The target was the CUB domain of mouse CUB and zona pellucida-like domain-containing protein 1.

Target sequence: QLNSTEAEGKSRCTASLGGANLGETHKALVLQLSANENCTWTIERPENRSIRIIFSYIKLDPGSRCETENIKVFDGSSTSGPLLGKACSRNDFVPVFESSSNSMTFQIVTGLTKFPRSVFIFYYFFS

Starting minibinder: GRVTDADIKRARKAANIEIQEIADEGSPDPIAAFERTIEALEGILRLVRENPGNFTPERAKEHRLRALGKIFFVRYLIRKLKAAQ

Here is the predicted structure of the unmutated complex.
């Protein structure tokens, strides 16, 4: 699977959660997203460690104002868990979320406009 | 003055805007331009470390994580540009 240093134009819902080039304690994911996507990824570790995820770069259609295009982050292994928060295309902050246990789920929904979309994610495990 | 949370947020926002502009509009020397944004972000890390009494532990951690995440992203962009040369 591709890592963040070499990823370009990858499948959106099957993107790898790899981190080989960032060392064993840190992982990166580069997502290229098309219009009309609704994709969900789960990060899970067998060890009893929490997950910290950082959305270092978000390029989604700013016209949606977080309504039709956004990233939702959930505590746990599915979207049925508690919502930790939402993120969308803003230049003025870097969203960070922390899970309470060993799993975290994030969901990205895109709208219908033609717009080049990209998300860069950096995450790691902590006690 | 004392370094505040607002100062850190302002510095991070300025760096984010510059990174976006380089990426979207280009630069005569994009690697050098990105390196300058890394220097600015590393400055944020230094300000937080050197002023521990100015921030709660939770706020200091937040400032470091947001700056570090952006540094990793910009390093990724630089590596991609160098590979294309």

All structures and binding effects were computed, not measured, and may be mistaken.

The first variant, with lysine in place of Leu65 on binder helix 3, gave a large predicted loss against the starting design. The leucine had rested against the target's Arg52, Ile54 and Tyr124, and the variant could not be placed reliably on the target. A positive charge probably suited this partly hydrophobic patch poorly, especially beside Arg52.

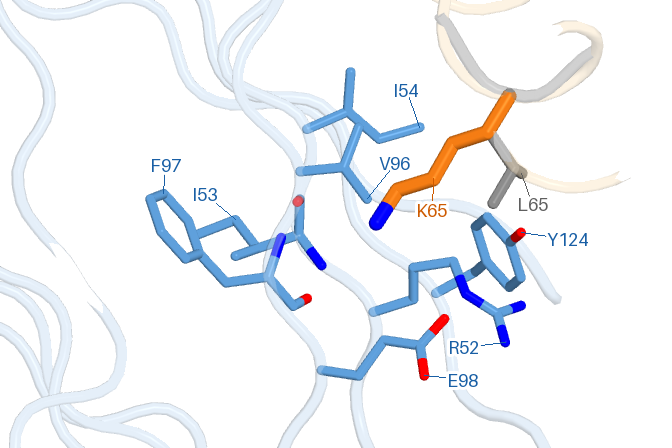
Lysine (orange) in place of Leu65 (gray), overlaid on the earlier pose, with target residues including Arg52, Ile54 and Tyr124 in blue. These views use one predicted model apiece and draw its polar contacts as dashes; some don't hold up in repeat predictions, and the text doesn't count them.

With methionine in place of Asn16 on binder helix 1, predicted affinity fell sharply. The asparagine had formed a hydrogen bond to the backbone of target Asn91. The variant had no dependable binding mode, possibly because a methionine side chain cannot supply that bond.

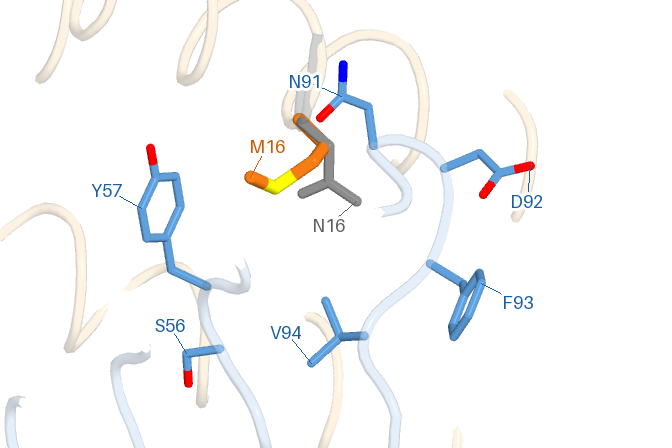
Methionine in place of Asn16, overlaid on the earlier pose near target Asn91, Asp92 and Phe93.

Aspartate in place of Ile17 on helix 1 produced a predicted gain and became the running best. The isoleucine had only grazed target Asn91, and the aspartate made no lasting contact. Elsewhere, binder Leu65 and Lys70 gained packing against target Val96 and Val94, respectively, while binder Asp24 lost its salt bridge to target Lys59. The benefit may have come indirectly, from a small shift in how the binder sat.

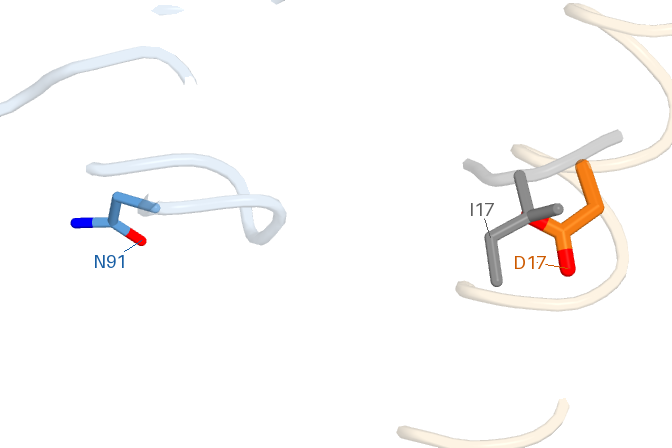
Aspartate in place of Ile17, with target Asn91.

A variant with proline in place of Arg12 on helix 1 was inferior to the running best by the score. The arginine had merely brushed target Phe93, and the proline had no stable partner. Since proline lacks a backbone amide hydrogen, disruption of the helix was a likelier cause than the lost contact.

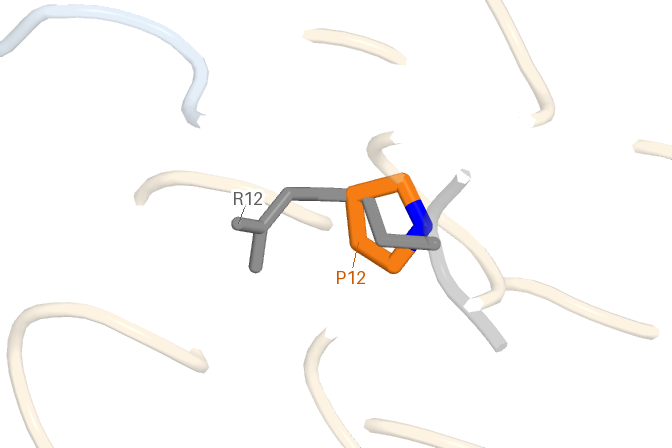
Proline in place of Arg12, with the earlier binder overlaid on the new pose and no target residue close enough to show.

Predicted affinity rose with methionine in place of Glu62 on helix 3, and the mutation was kept. Whereas the glutamate had made no persistent contact, the methionine lay against target Val96. A flexible nonpolar side chain plausibly covered this hydrophobic strand residue better than a carboxylate could.

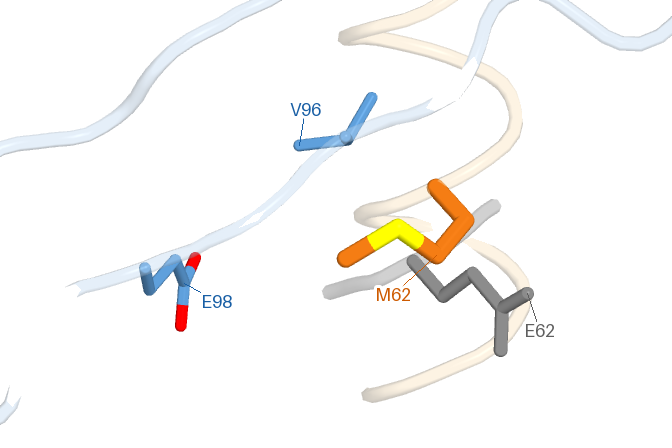
Methionine in place of Glu62, with target Val96 and Glu98.

Valine in place of Arg66 on helix 3 caused a large predicted loss. The arginine had lain along target Phe93 and Val94 and hydrogen-bonded to the Val94 backbone. Valine retained only the packing with Val94, presumably because it was short and had no polar group to offer the loop.

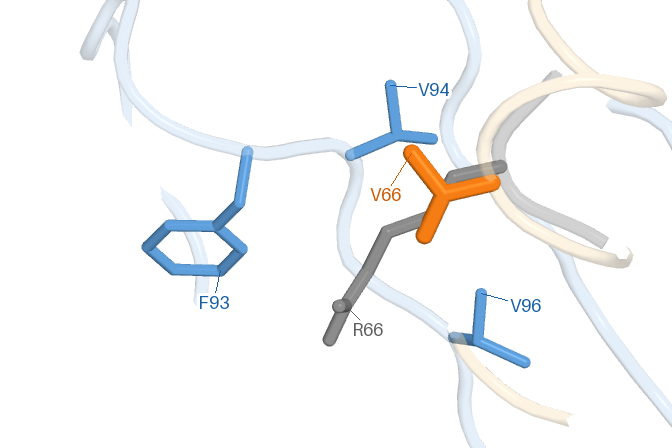
Valine in place of Arg66, with target Phe93, Val94 and Val96.

With alanine in place of Lys70 on helix 3, predicted affinity fell. The lysine had hydrogen-bonded to the backbone of target Ser56 and leaned on Val94, whereas alanine scarcely reached Ser56. Binder Leu65 also exchanged target Val96 for Tyr124. Both the length and the amino group of lysine appeared useful here.

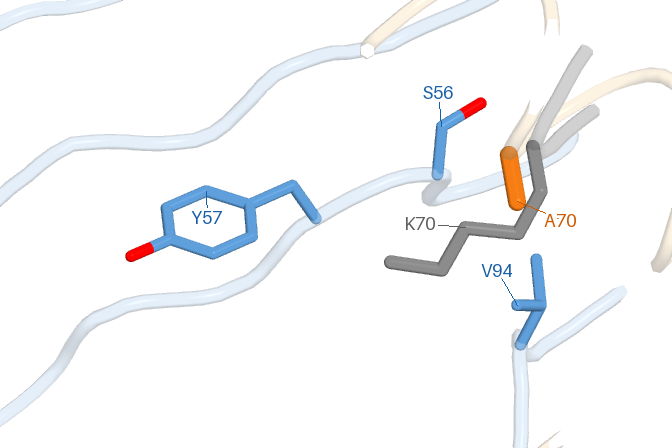
Alanine in place of Lys70, with target Ser56, Tyr57 and Val94.

Isoleucine in place of Tyr76 on helix 3 was far inferior by the score. The tyrosine had spanned target Val30 and Phe120, but isoleucine met only Phe120. An added contact between binder Leu65 and target Tyr124 did not compensate, suggesting that this patch called for the reach of an aromatic ring.

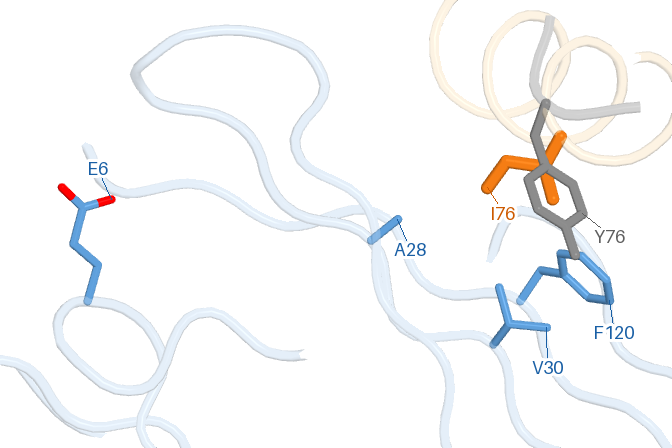
Isoleucine in place of Tyr76, with target Glu6, Ala28, Val30 and Phe120.

Leucine in place of Arg66 gave a predicted loss. It preserved the packing against target Phe93 and Val94 but not the backbone hydrogen bond, and binder Lys70 lost contact with Val94. The penalty was smaller than with valine, consistent with contributions from both the reach and the polar tip of arginine.

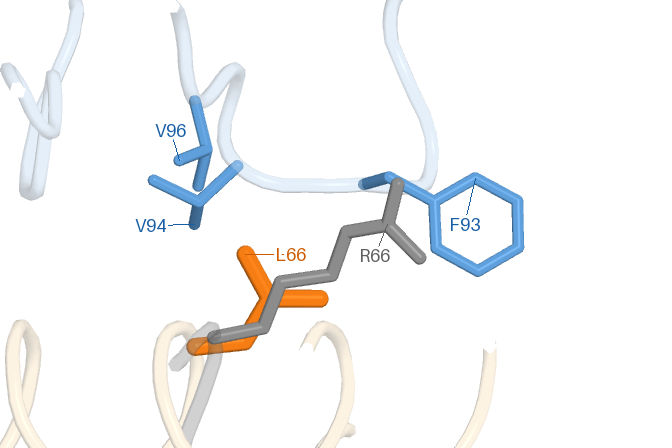
Leucine in place of Arg66, with target Phe93, Val94 and Val96.

When tyrosine was put in place of Ala23 on helix 1, predicted affinity fell steeply. The alanine had made no sustained contact, and the variant yielded no trustworthy complex. The contacts therefore offered no explanation, although the ring may have been too large for the space.

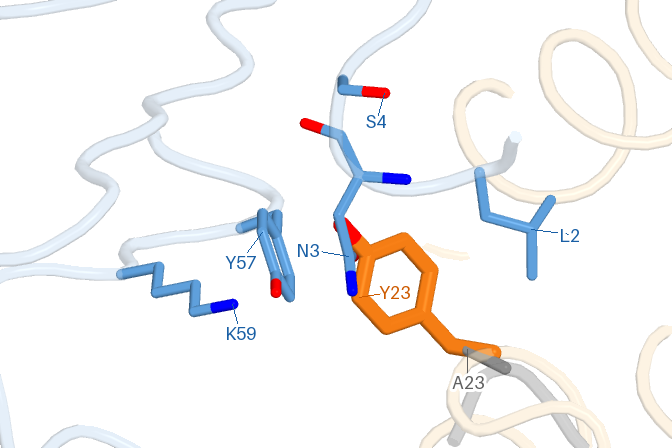
Tyrosine in place of Ala23, overlaid on the earlier pose near target Leu2, Asn3, Ser4, Tyr57 and Lys59.

Alanine in place of Leu81 on helix 3 was superior by the score and joined Asp17 and Met62 in the running best. Neither side chain engaged the target consistently, so the contacts left this gain unexplained.

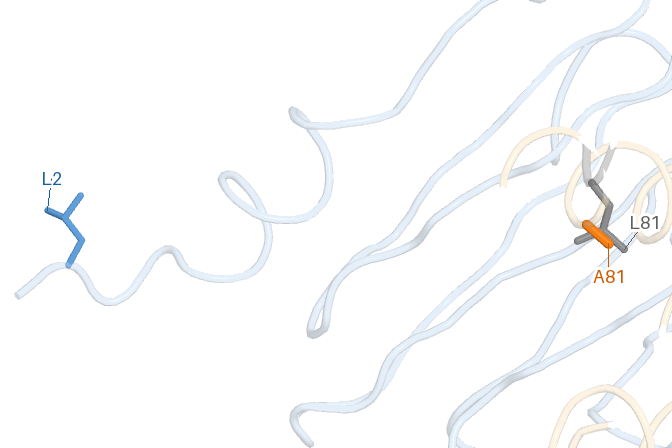
Alanine in place of Leu81, with target Leu2.

Alanine in place of Phe72 on helix 3 left predicted affinity about level and was not adopted. The ring had touched target His26 and Phe122, while alanine sat against Phe120 and Phe122. Despite lying in the interface, the ring apparently added little.

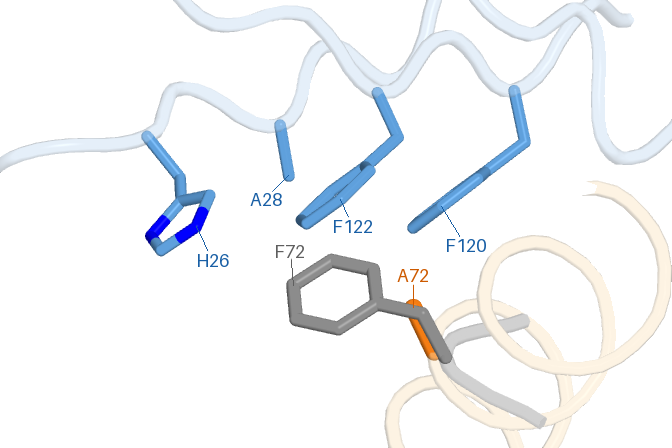
Alanine in place of Phe72, with target His26, Ala28, Phe120 and Phe122.

Isoleucine in place of Ala23 brought a predicted gain and was carried forward. It reached target Tyr57, with which alanine had made no regular contact. Given the tyrosine result, the site seemed to reward a medium-sized hydrophobic group that could meet the target's ring without crowding it.

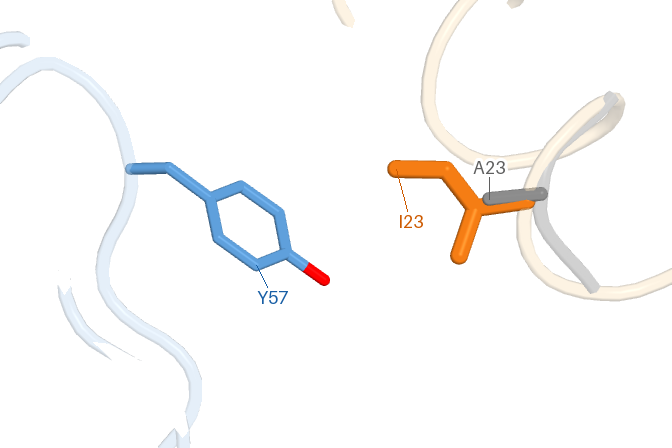
Isoleucine in place of Ala23 beside target Tyr57, with the earlier binder overlaid on the new pose.

Glycine in place of Tyr76 led to a large predicted loss. The side chain that had covered target Val30 and Phe120 was gone, and the binder's placement became uncertain. As with isoleucine, loss of the ring was the likely cause, and glycine may also have loosened the helix.

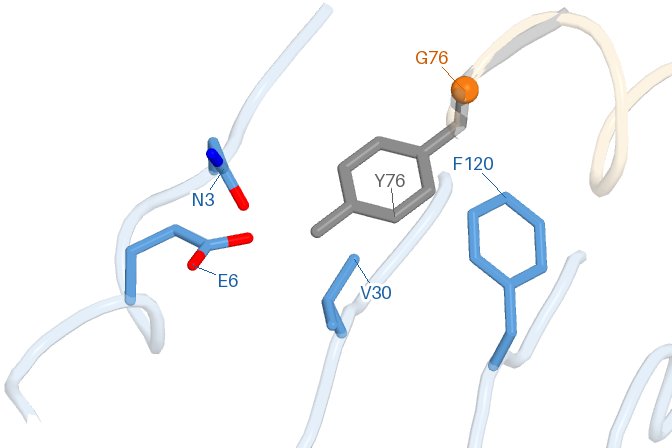
Glycine in place of Tyr76, overlaid on the earlier pose near target Asn3, Glu6, Val30 and Phe120.

The variant with asparagine in place of Lys70 was markedly inferior by the score. The hydrogen bond to target Ser56 and the packing with Val94 gave way to glancing contacts, and binder Asn16 lost its bond to target Asn91. Although polar, asparagine was probably too short to stand in for lysine, as alanine had been.

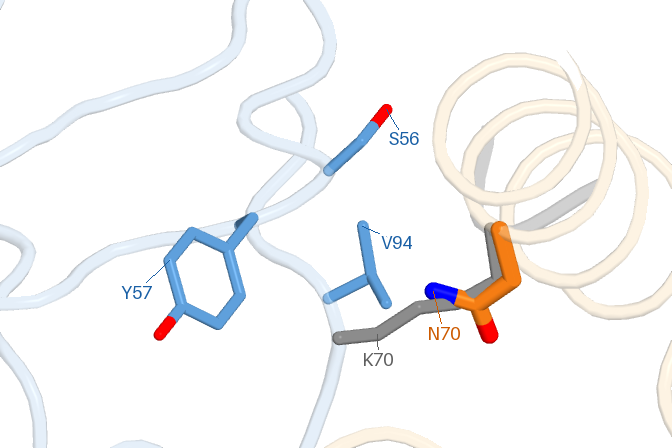
Asparagine in place of Lys70, with target Ser56, Tyr57 and Val94.

With methionine in place of Phe72, predicted affinity was essentially unchanged, and the running best kept phenylalanine. Methionine maintained the contacts with target His26 and Phe122, although binder Leu65 parted from target Tyr124. Together with the alanine variant, this pointed to a tolerant position.

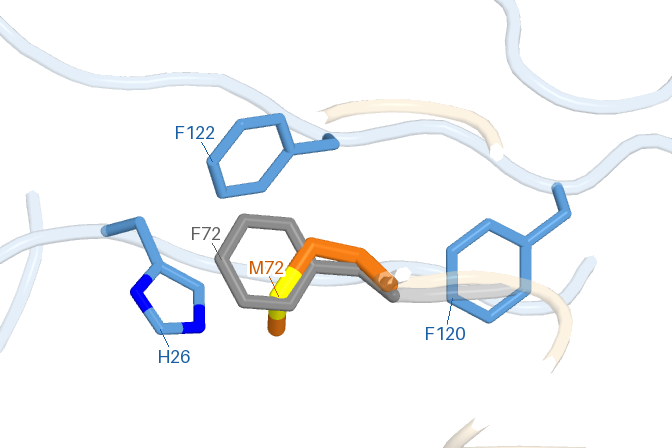
Methionine in place of Phe72, with target His26, Phe120 and Phe122.

Arginine in place of Leu65 resulted in a large predicted loss. In the running best, the leucine had nestled among target Arg52, Val96 and Tyr124. Arginine kept only Arg52 of these, bringing like charges together. It also formed a salt bridge with target Glu98, while binder Lys61 lost its own bridge to Glu98 and its proximity to Arg52. The new ion pair apparently could not replace hydrophobic packing, in line with the earlier lysine variant.

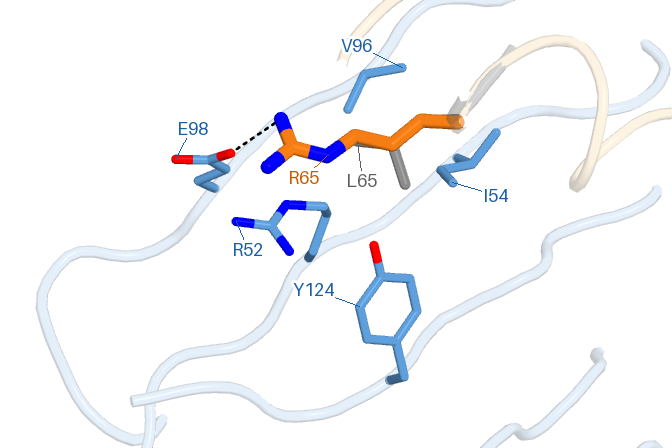
Arginine in place of Leu65, with target Arg52, Ile54, Val96, Glu98 and Tyr124.

Leucine in place of Arg12 was comparable to the running best by the score and was not retained. The arginine had by then acquired a hydrogen bond to the backbone of target Asp92. Leucine made no stable contact, and the bond from binder Asn16 to target Asn91 also disappeared. Neither bond thus seemed essential, which supported a helix effect for proline at position 12 and left the loss with methionine at position 16 only partly explained.

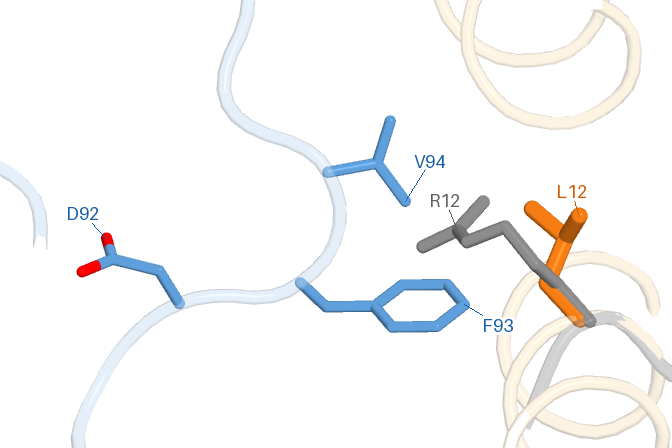
Leucine in place of Arg12, with target Asp92, Phe93 and Val94.

The best design overall carried aspartate in place of Ile17, isoleucine in place of Ala23, methionine in place of Glu62 and alanine in place of Leu81. It was far superior to the starting design by the score, and its interface was modelled with confidence.

Final sequence: GRVTDADIKRARKAANDEIQEIIDEGSPDPIAAFERTIEALEGILRLVRENPGNFTPERAKMHRLRALGKIFFVRYLIRKAKAAQ

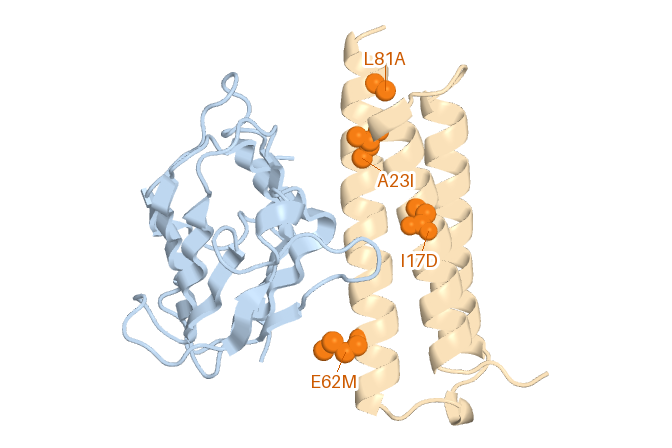
The final complex, with the target in pale blue, the binder in pale orange and side chains that differ from the start as orange spheres.

Overall, the predictions favored a binder that laid hydrophobic side chains on the target's strands: leucine at 65 against Arg52, Val96 and Tyr124, tyrosine at 76 across Val30 and Phe120, methionine at 62 on Val96, and isoleucine at 23 on Tyr57. They also favored long hydrogen-bond donors, arginine at 66 and lysine at 70, reaching the target backbone at Val94 and Ser56, along with asparagine at 16 beside target Asn91. Binder Gln20, Gly69 and Phe73 contacted the target around Ser56 and Tyr57 but were not varied. Aspartate at 17 and alanine at 81 were preferred without lasting contacts, while position 72 tolerated alanine or methionine and position 12 tolerated leucine. The predictions argued against positive charge at 65, shorter side chains at 66, 70 and 76, tyrosine at 23, methionine at 16 and proline at 12.